Target, a tetratricopeptide repeat protein from Pseudoalteromonas: MNDLGYALLGEEKNAAAIAAFELNVGAFPGSANGLDSLAEALIADNQLKRAKAILKQAMLLDPNLESAKKQLASLETPVSTKNSL

Starting design, a 70-residue minibinder: SNEPLSDEELAEVIREVARFAAIIREARRRGGAGRRIKRRMIRRLRRLRGRARLQKLVASAIEQIIRAAQ

The predicted pose of the binder on its target:
């Protein structure tokens, strides 16, 4: 199931990957890993509001999913650009 | 002469086929066969015939949706 979405991401077909991961989430709505994969595709397509919402849902399903926690933190915190060095 | 599907066209095919699969699953829960919808789904899936690996991945995902006990 996730194989389709990741294959499409590897080809930079971001909208198609979103559709594939939405298919997986619809089939397995209680899967935190499925929501995490959907958020990855949404981020790749620059749909950051949707990605944040999906990651919050993933963490409600599995609070121990570290990949979702890290992705959500990076989206909620503006990162200052390093221009020294 | 046939141009490859764009990202948005692939997304549309996947979304439509997924919608048909969900209808087929519901029809099967009620004892129906969903033959008319299954035929439409197969016709849309043929738009991927130039991408054999992709077509197989989509078909596999759809079978999982139709058989999901959820």
């Amino acid at each position: 199931m996730n194989d389709l979405g990741y294959a499409l991401l590897g080809e930079e077909k971001n909208a198609a990957a979103i559709a594939a991961f939405e298919l997986n989430v619809g089939a397995f709505p209680g899967s935190a890993n499925g929501l995490d994969s959907l958020a990855e595709a949404l981020i790749a397509d620059n749909q950051l509001k949707r990605a944040k919402a999906i990651l919050k849902q993933a963490m409600l399903l599995d609070p121990n999913l570290e990949s979702a926690k890290k992705q959500l933190a990076s989206l909620e915190t503006p990162v200052s650009t390093k221009n020294s060095l | 002469s046939n141009e490859p599907l764009s990202d948005e066209e692939l997304a549309e095919v996947i979304r439509e086929v997924a919608r048909f699969a969900a209808i087929i699953r519901e029809a099967r829960r009620r004892g129906g066969a969903g033959r008319r919808i299954k035929r439409r789904m197969i016709r849309r899936l043929r738009r991927l015939r130039g991408r054999a690996r992709l077509q197989k991945l989509v078909a596999s995902a759809i079978e999982q949706i139709i058989r999901a006990a959820q």

The site is a mostly helical, nonpolar surface built from target Met1, Leu4, Leu8, Ala15, Ala16, Ala19, Leu23 and Ala27, with the charged Glu11, Lys13 and Glu22 nearby. The binder meets it mainly through helices 1 and 3. All structures and shifts in binding described here come from computation, not experiment. Each design is made from the best one so far, the incumbent, and compared with it. Changes are always in the binder.

## Design 1: R51D/L57K

R51D/L57K comes out behind the starting design in the prediction. Binder Arg51 forms a salt bridge with target Glu11, which aspartate cannot keep. In helix 3, Leu57 rests against target Leu4, whereas lysine lies against target Ala7. Either loss could account for the result, and neither change is kept.

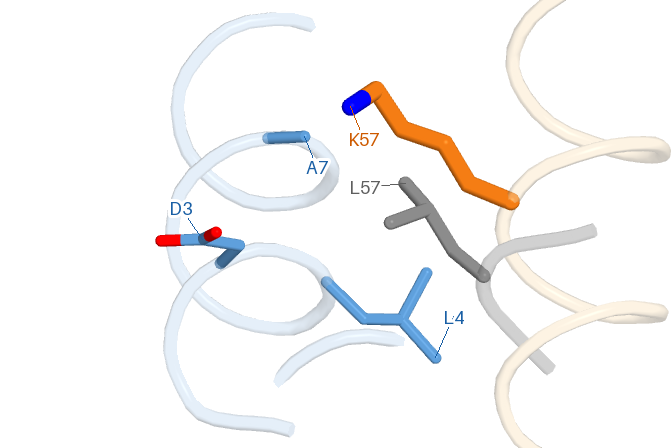
L57K near target Asp3, Leu4 and Ala7, with the old side chain gray, the new one orange and target residues blue. These views use one predicted model apiece and draw its polar contacts as dashes; only those that persist from model to model count as bonds in the text.

## Design 2: A21L

With A21L, computed binding goes down. Binder Ala21 has no lasting contact with the target, and the longer leucine only grazes target Leu23. Elsewhere, binder Ile14 picks up target Ala20, but the bridge from Arg51 to target Glu11 disappears. The added nonpolar contact may be too little to compensate.

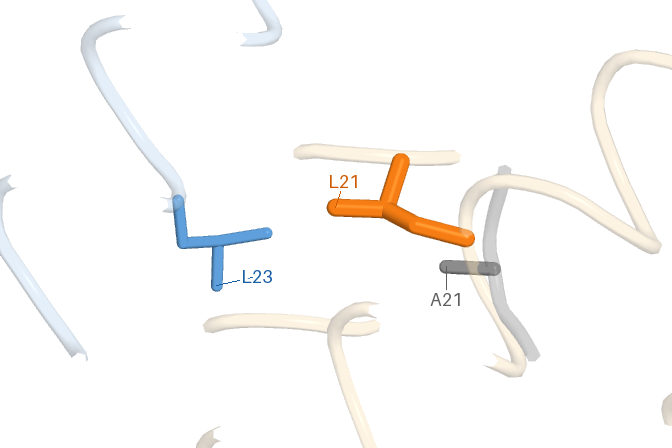
A21L beside target Leu23.

## Design 3: E8K/Q55E

E8K/Q55E is predicted to improve binding. Binder position 8 stays clear of the target before and after. In the loop before helix 3, Gln55 has no regular partner, while glutamate forms a salt bridge with target Lys13, though it also sits near the like charge of target Glu11.

The new bridge plausibly outweighs that repulsion and the contacts lost: binder Leu10 with target Lys13, Arg51 with target Glu11, and Leu54 with target Leu8. Neither change is tested alone, so the credit cannot be assigned. Both carry forward in the new incumbent.

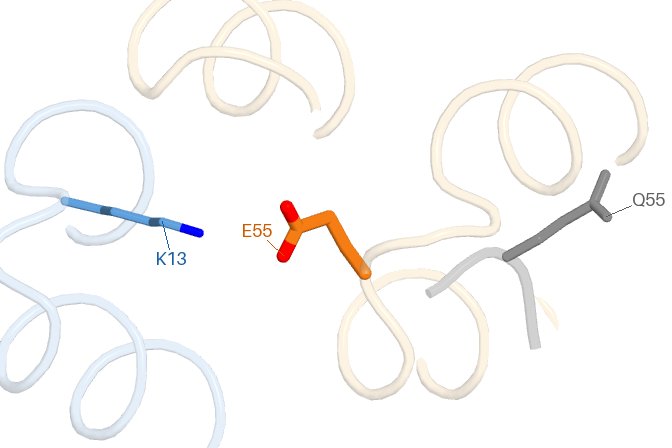
Q55E and target Lys13, with the old binder laid onto the new pose.

## Design 4: E63L

Predicted affinity falls sharply with E63L. Neither side chain at this helix 3 position engages the target, so the effect is probably indirect. Binder Glu55 loses its bridge to target Lys13, while Leu54 settles against target Glu11 and Lys13, and Ile65 against target Met1. Losing a charge may alter how the binder sits.

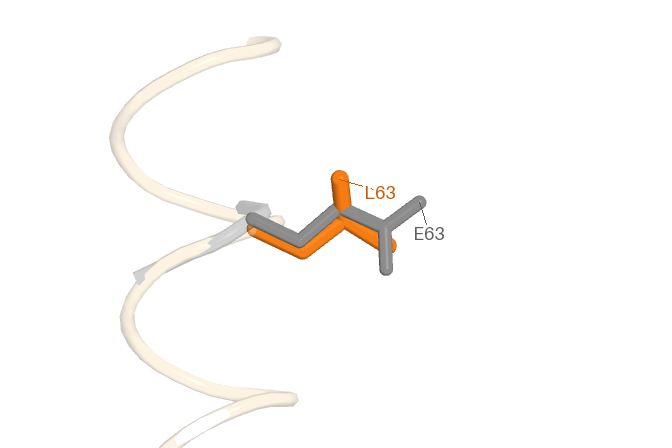
E63L, with no target residue close enough to draw.

## Design 5: F20N

F20N makes the binder much less likely to bind, by the model. Position 20 in helix 1 has no steady partner on the target either way. Phenylalanine may support the binder's own fold in a way that small, polar asparagine cannot. Contacts also rearrange: binder Glu55 leaves target Lys13, Arg53 pairs with target Glu11, and Leu54 meets target Leu8 and Glu11.

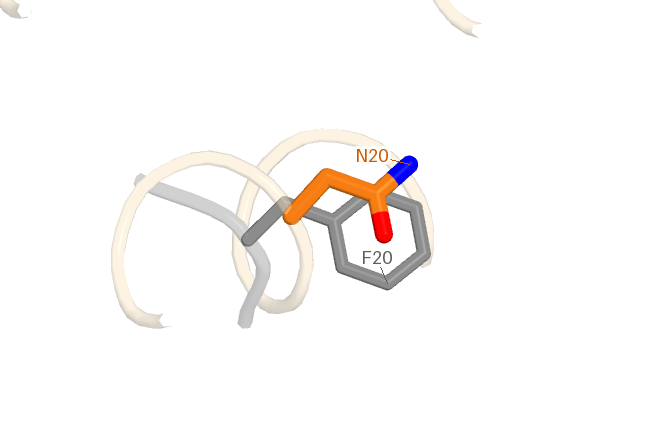
F20N, with no target residue within drawing range.

## Design 6: F20N/G32D

F20N/G32D comes out far behind the incumbent in the prediction. Neither position contacts the target consistently, and binder Glu55 again parts from target Lys13. Since F20N alone gives a large drop, it may be enough here too. Aspartate in helix 2 brings no rescue, and its own effect is unclear.

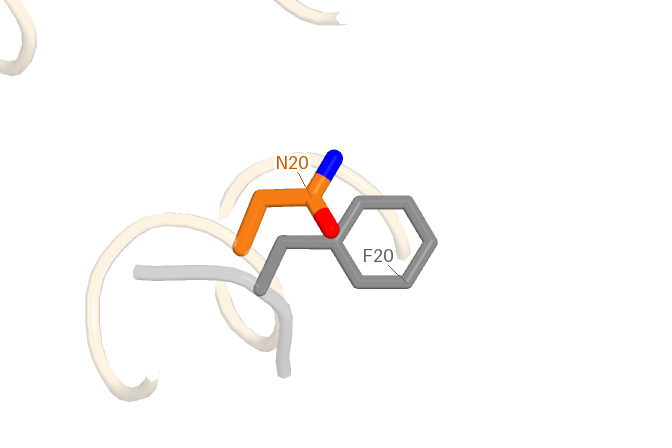
F20N in the paired design, with no target residue near enough to show.

## Design 7: R49H/A52V

Computed binding goes down steeply with R49H/A52V. Both positions lie in helix 2 and make no stable target contact, before or after. Binder Leu57 gains packing with target Leu4, and Ile65 with target Leu23, so the contacts do not explain the drop.

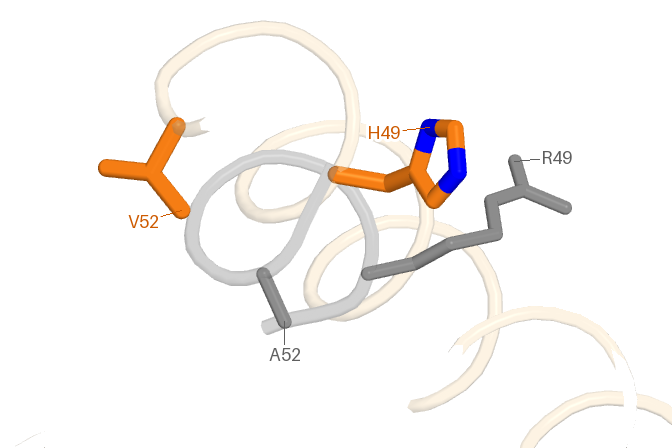
R49H/A52V, with no target residue close enough to draw.

## Design 8: D7L

D7L is predicted to impair binding severely. In the incumbent, Asp7 of helix 1 nestles against target Lys13 and Ala15 and hydrogen-bonds to the backbone of target Asn14, Ala15 and Ala16. These residues begin a helix, where exposed backbone NH groups suit a carboxylate. Leucine's side chain cannot accept such bonds, which may be why the variant has no reliable placement on the target.

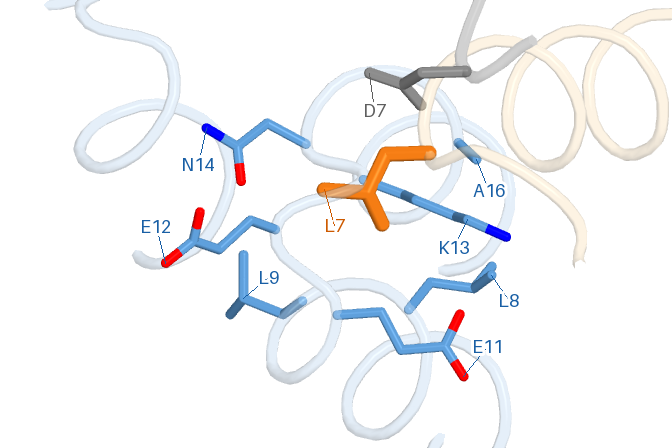
D7L laid onto the earlier design's pose, near target Lys13, Asn14 and Ala16.

## Design 9: D7I/R15L

With D7I/R15L, predicted affinity falls a long way. Isoleucine lacks the carboxylate that Asp7 offers the target backbone. Binder Arg15 lies against target Ala19 and forms a salt bridge with target Glu22, a pairing unavailable to leucine. The bound arrangement becomes uncertain, and both polar losses could contribute.

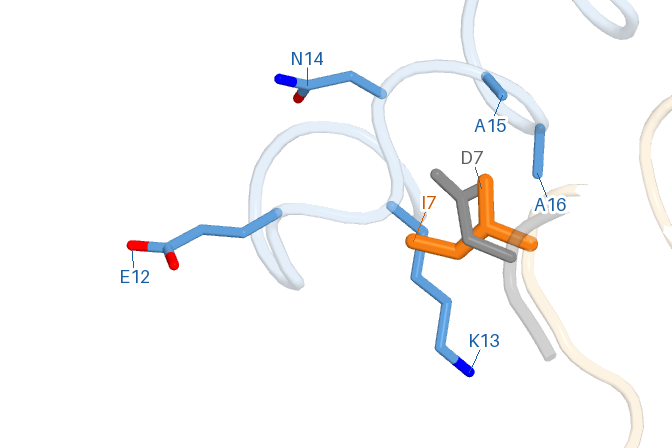
D7I laid onto the earlier design's pose, beside target Glu12 through Ala16.

## Design 10: M41S

With M41S, predicted affinity rises. Neither methionine nor the smaller, polar serine holds a target contact from this spot in helix 2. The visible gain is elsewhere, between binder Ile65 and target Met1. A subtle adjustment of the helices is possible, but the contacts do not establish a cause. M41S joins E8K/Q55E in the incumbent.

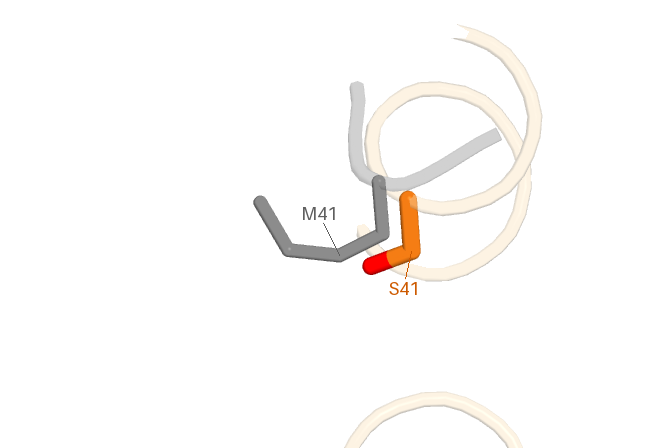
M41S, with no target residue within drawing range.

## Design 11: I65K

I65K falls far behind the new incumbent in the prediction. Like isoleucine, lysine touches target Met1 from helix 3, and it adds packing with target Leu23 and a hydrogen bond to target Asn24. However, binder Leu10 loses target Ala16, Arg25 loses target Gly26, and Glu55 loses its bridge to target Lys13. Accommodating a charge on this nonpolar patch may unsettle the wider interface.

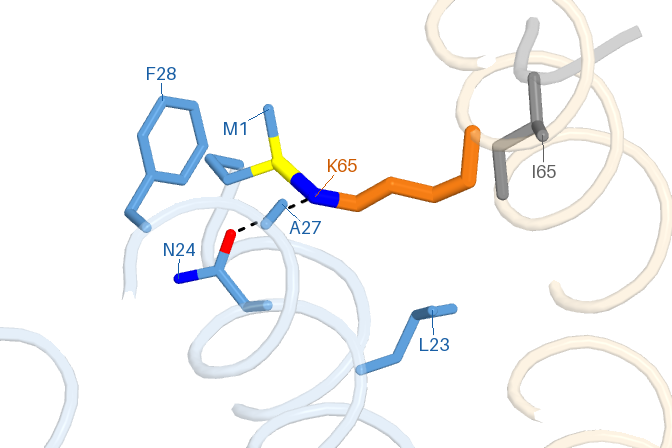
I65K among target Met1, Leu23, Asn24, Ala27 and Phe28.

## Design 12: R25Q/L57A

By the model, R25Q/L57A is less likely to bind. Arg25 in helix 1 hydrogen-bonds to the backbone of target Gly26 and leans on target Ala27, while the shorter glutamine merely brushes both. Binder Leu57 only skims target Leu4 and Ala7, and alanine keeps a faint touch on the former. Position 25 seems to give up more, though the pair cannot be separated.

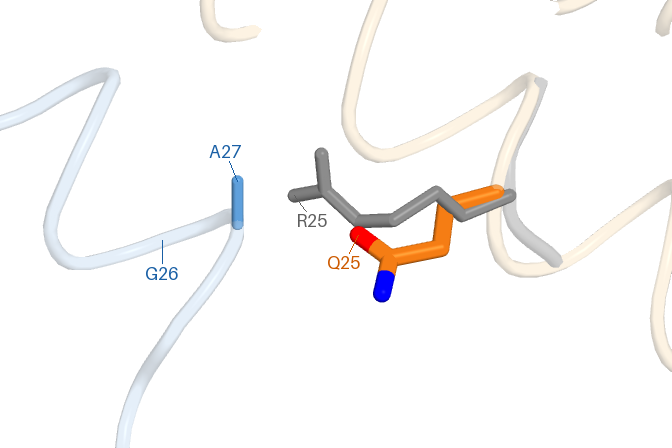
R25Q beside target Gly26 and Ala27.

## Design 13: A11F/A61F

A11F/A61F sends computed binding far down. Binder Ala11 fits against target Ala15, and binder Ala61 against target Met1. With phenylalanine at both, no dependable pose emerges. Alanines in contact imply closely spaced backbones, so one or both rings probably lack room.

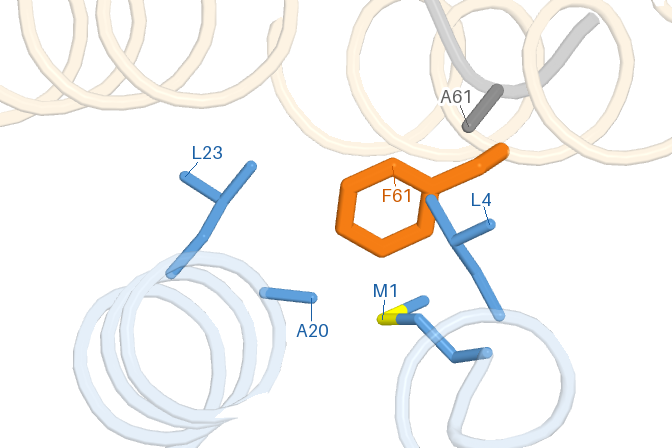
A61F with target Met1, Leu4, Ala20 and Leu23.

## Design 14: D7K

The prediction puts D7K far behind. Lysine cannot accept the hydrogen bonds that Asp7 takes from target Asn14 through Ala16, and its positive charge is a poor match for a helix start beside target Lys13. As with leucine and isoleucine, the pose is unresolved, suggesting that the missing aspartate is the shared problem.

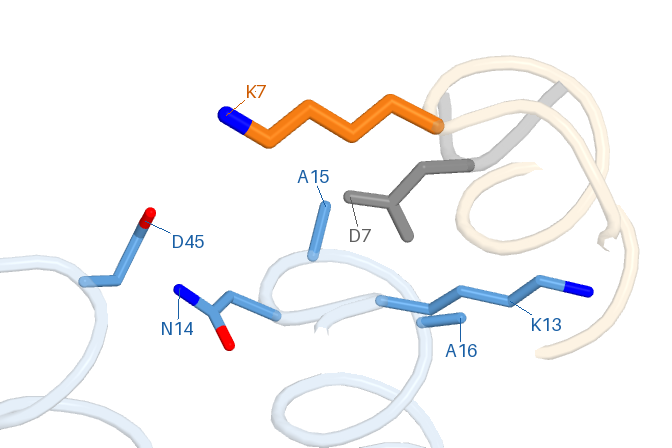
D7K laid onto the earlier design's pose, with target Lys13 through Ala16 and Asp45.

## Design 15: R25L

Predicted affinity drops heavily with R25L. Leucine keeps neither the hydrogen bond to target Gly26 nor the contact with target Ala27. Binder Glu55 also separates from target Lys13, and Ile65 from target Met1. Together with the glutamine variant, this suggests that both arginine's reach and its hydrogen bonding matter.

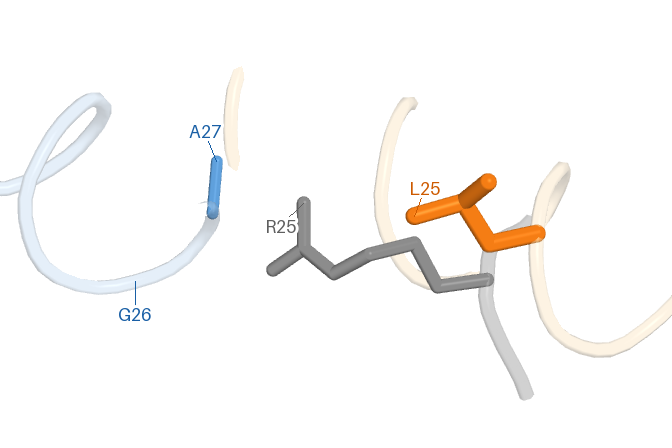
R25L near target Gly26 and Ala27.

## Design 16: R15M/V58I

R15M/V58I is predicted to impair binding greatly. Methionine might cover target Ala19 as Arg15 does, but cannot form the bridge to target Glu22. Binder Val58 sits against target Leu4, where isoleucine adds bulk. The variant cannot be placed with confidence, and lost charge, crowding or both could be responsible.

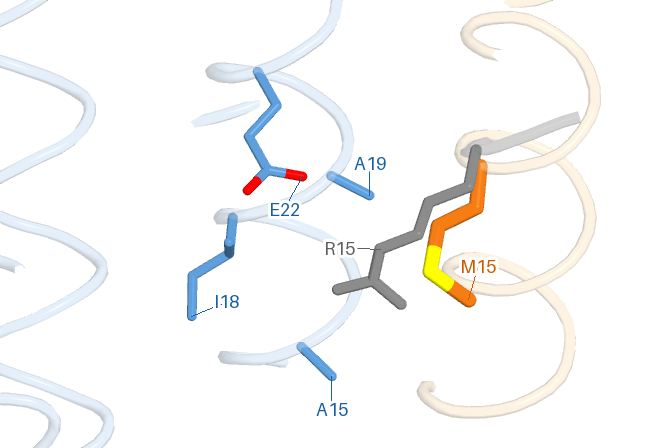
R15M with target Ala15, Ile18, Ala19 and Glu22.

## The resulting design

The best design overall is design 10, carrying E8K/M41S/Q55E. It comes out far ahead of the start in the prediction, with a confidently modelled interface.

Its sequence: SNEPLSDKELAEVIREVARFAAIIREARRRGGAGRRIKRRSIRRLRRLRGRARLEKLVASAIEQIIRAAQ

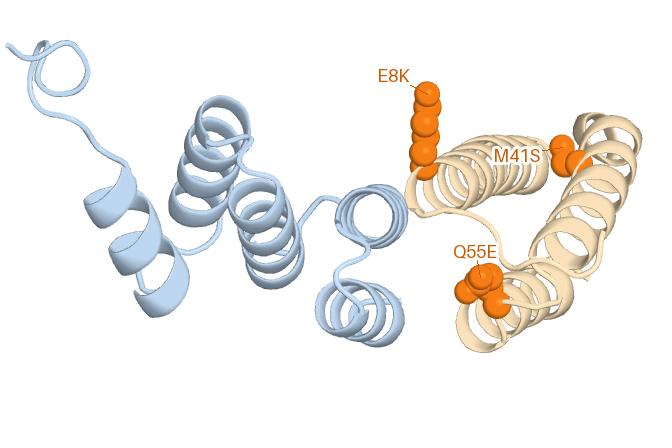
The whole final complex, with the target pale blue, the binder pale orange and side chains that differ from the start as orange spheres.

## What this target wants

The predictions favor a close nonpolar fit bordered by polar anchors. On helix 1, binder Leu10, Ala11, Ile14 and Ala18 cover target Ala15, Ala16, Ala19, Ala20 and Leu23. On helix 3, binder Val58 meets target Leu4, while Ala61 and Ile65 meet target Met1.

The best-supported anchors are aspartate at binder position 7, for the backbone of target Asn14 through Ala16, and arginine at 25, for the backbone of target Gly26. Arginine at 15 facing target Glu22 and glutamate at 55 facing target Lys13 also appear favored, though both are changed only in pairs.

The predictions argue against replacing these anchors, putting lysine at 65, or placing aromatic rings at 11 and 61 together. Binder positions away from the target matter too: the model prefers phenylalanine to asparagine at 20, glutamate to leucine at 63, and serine to methionine at 41.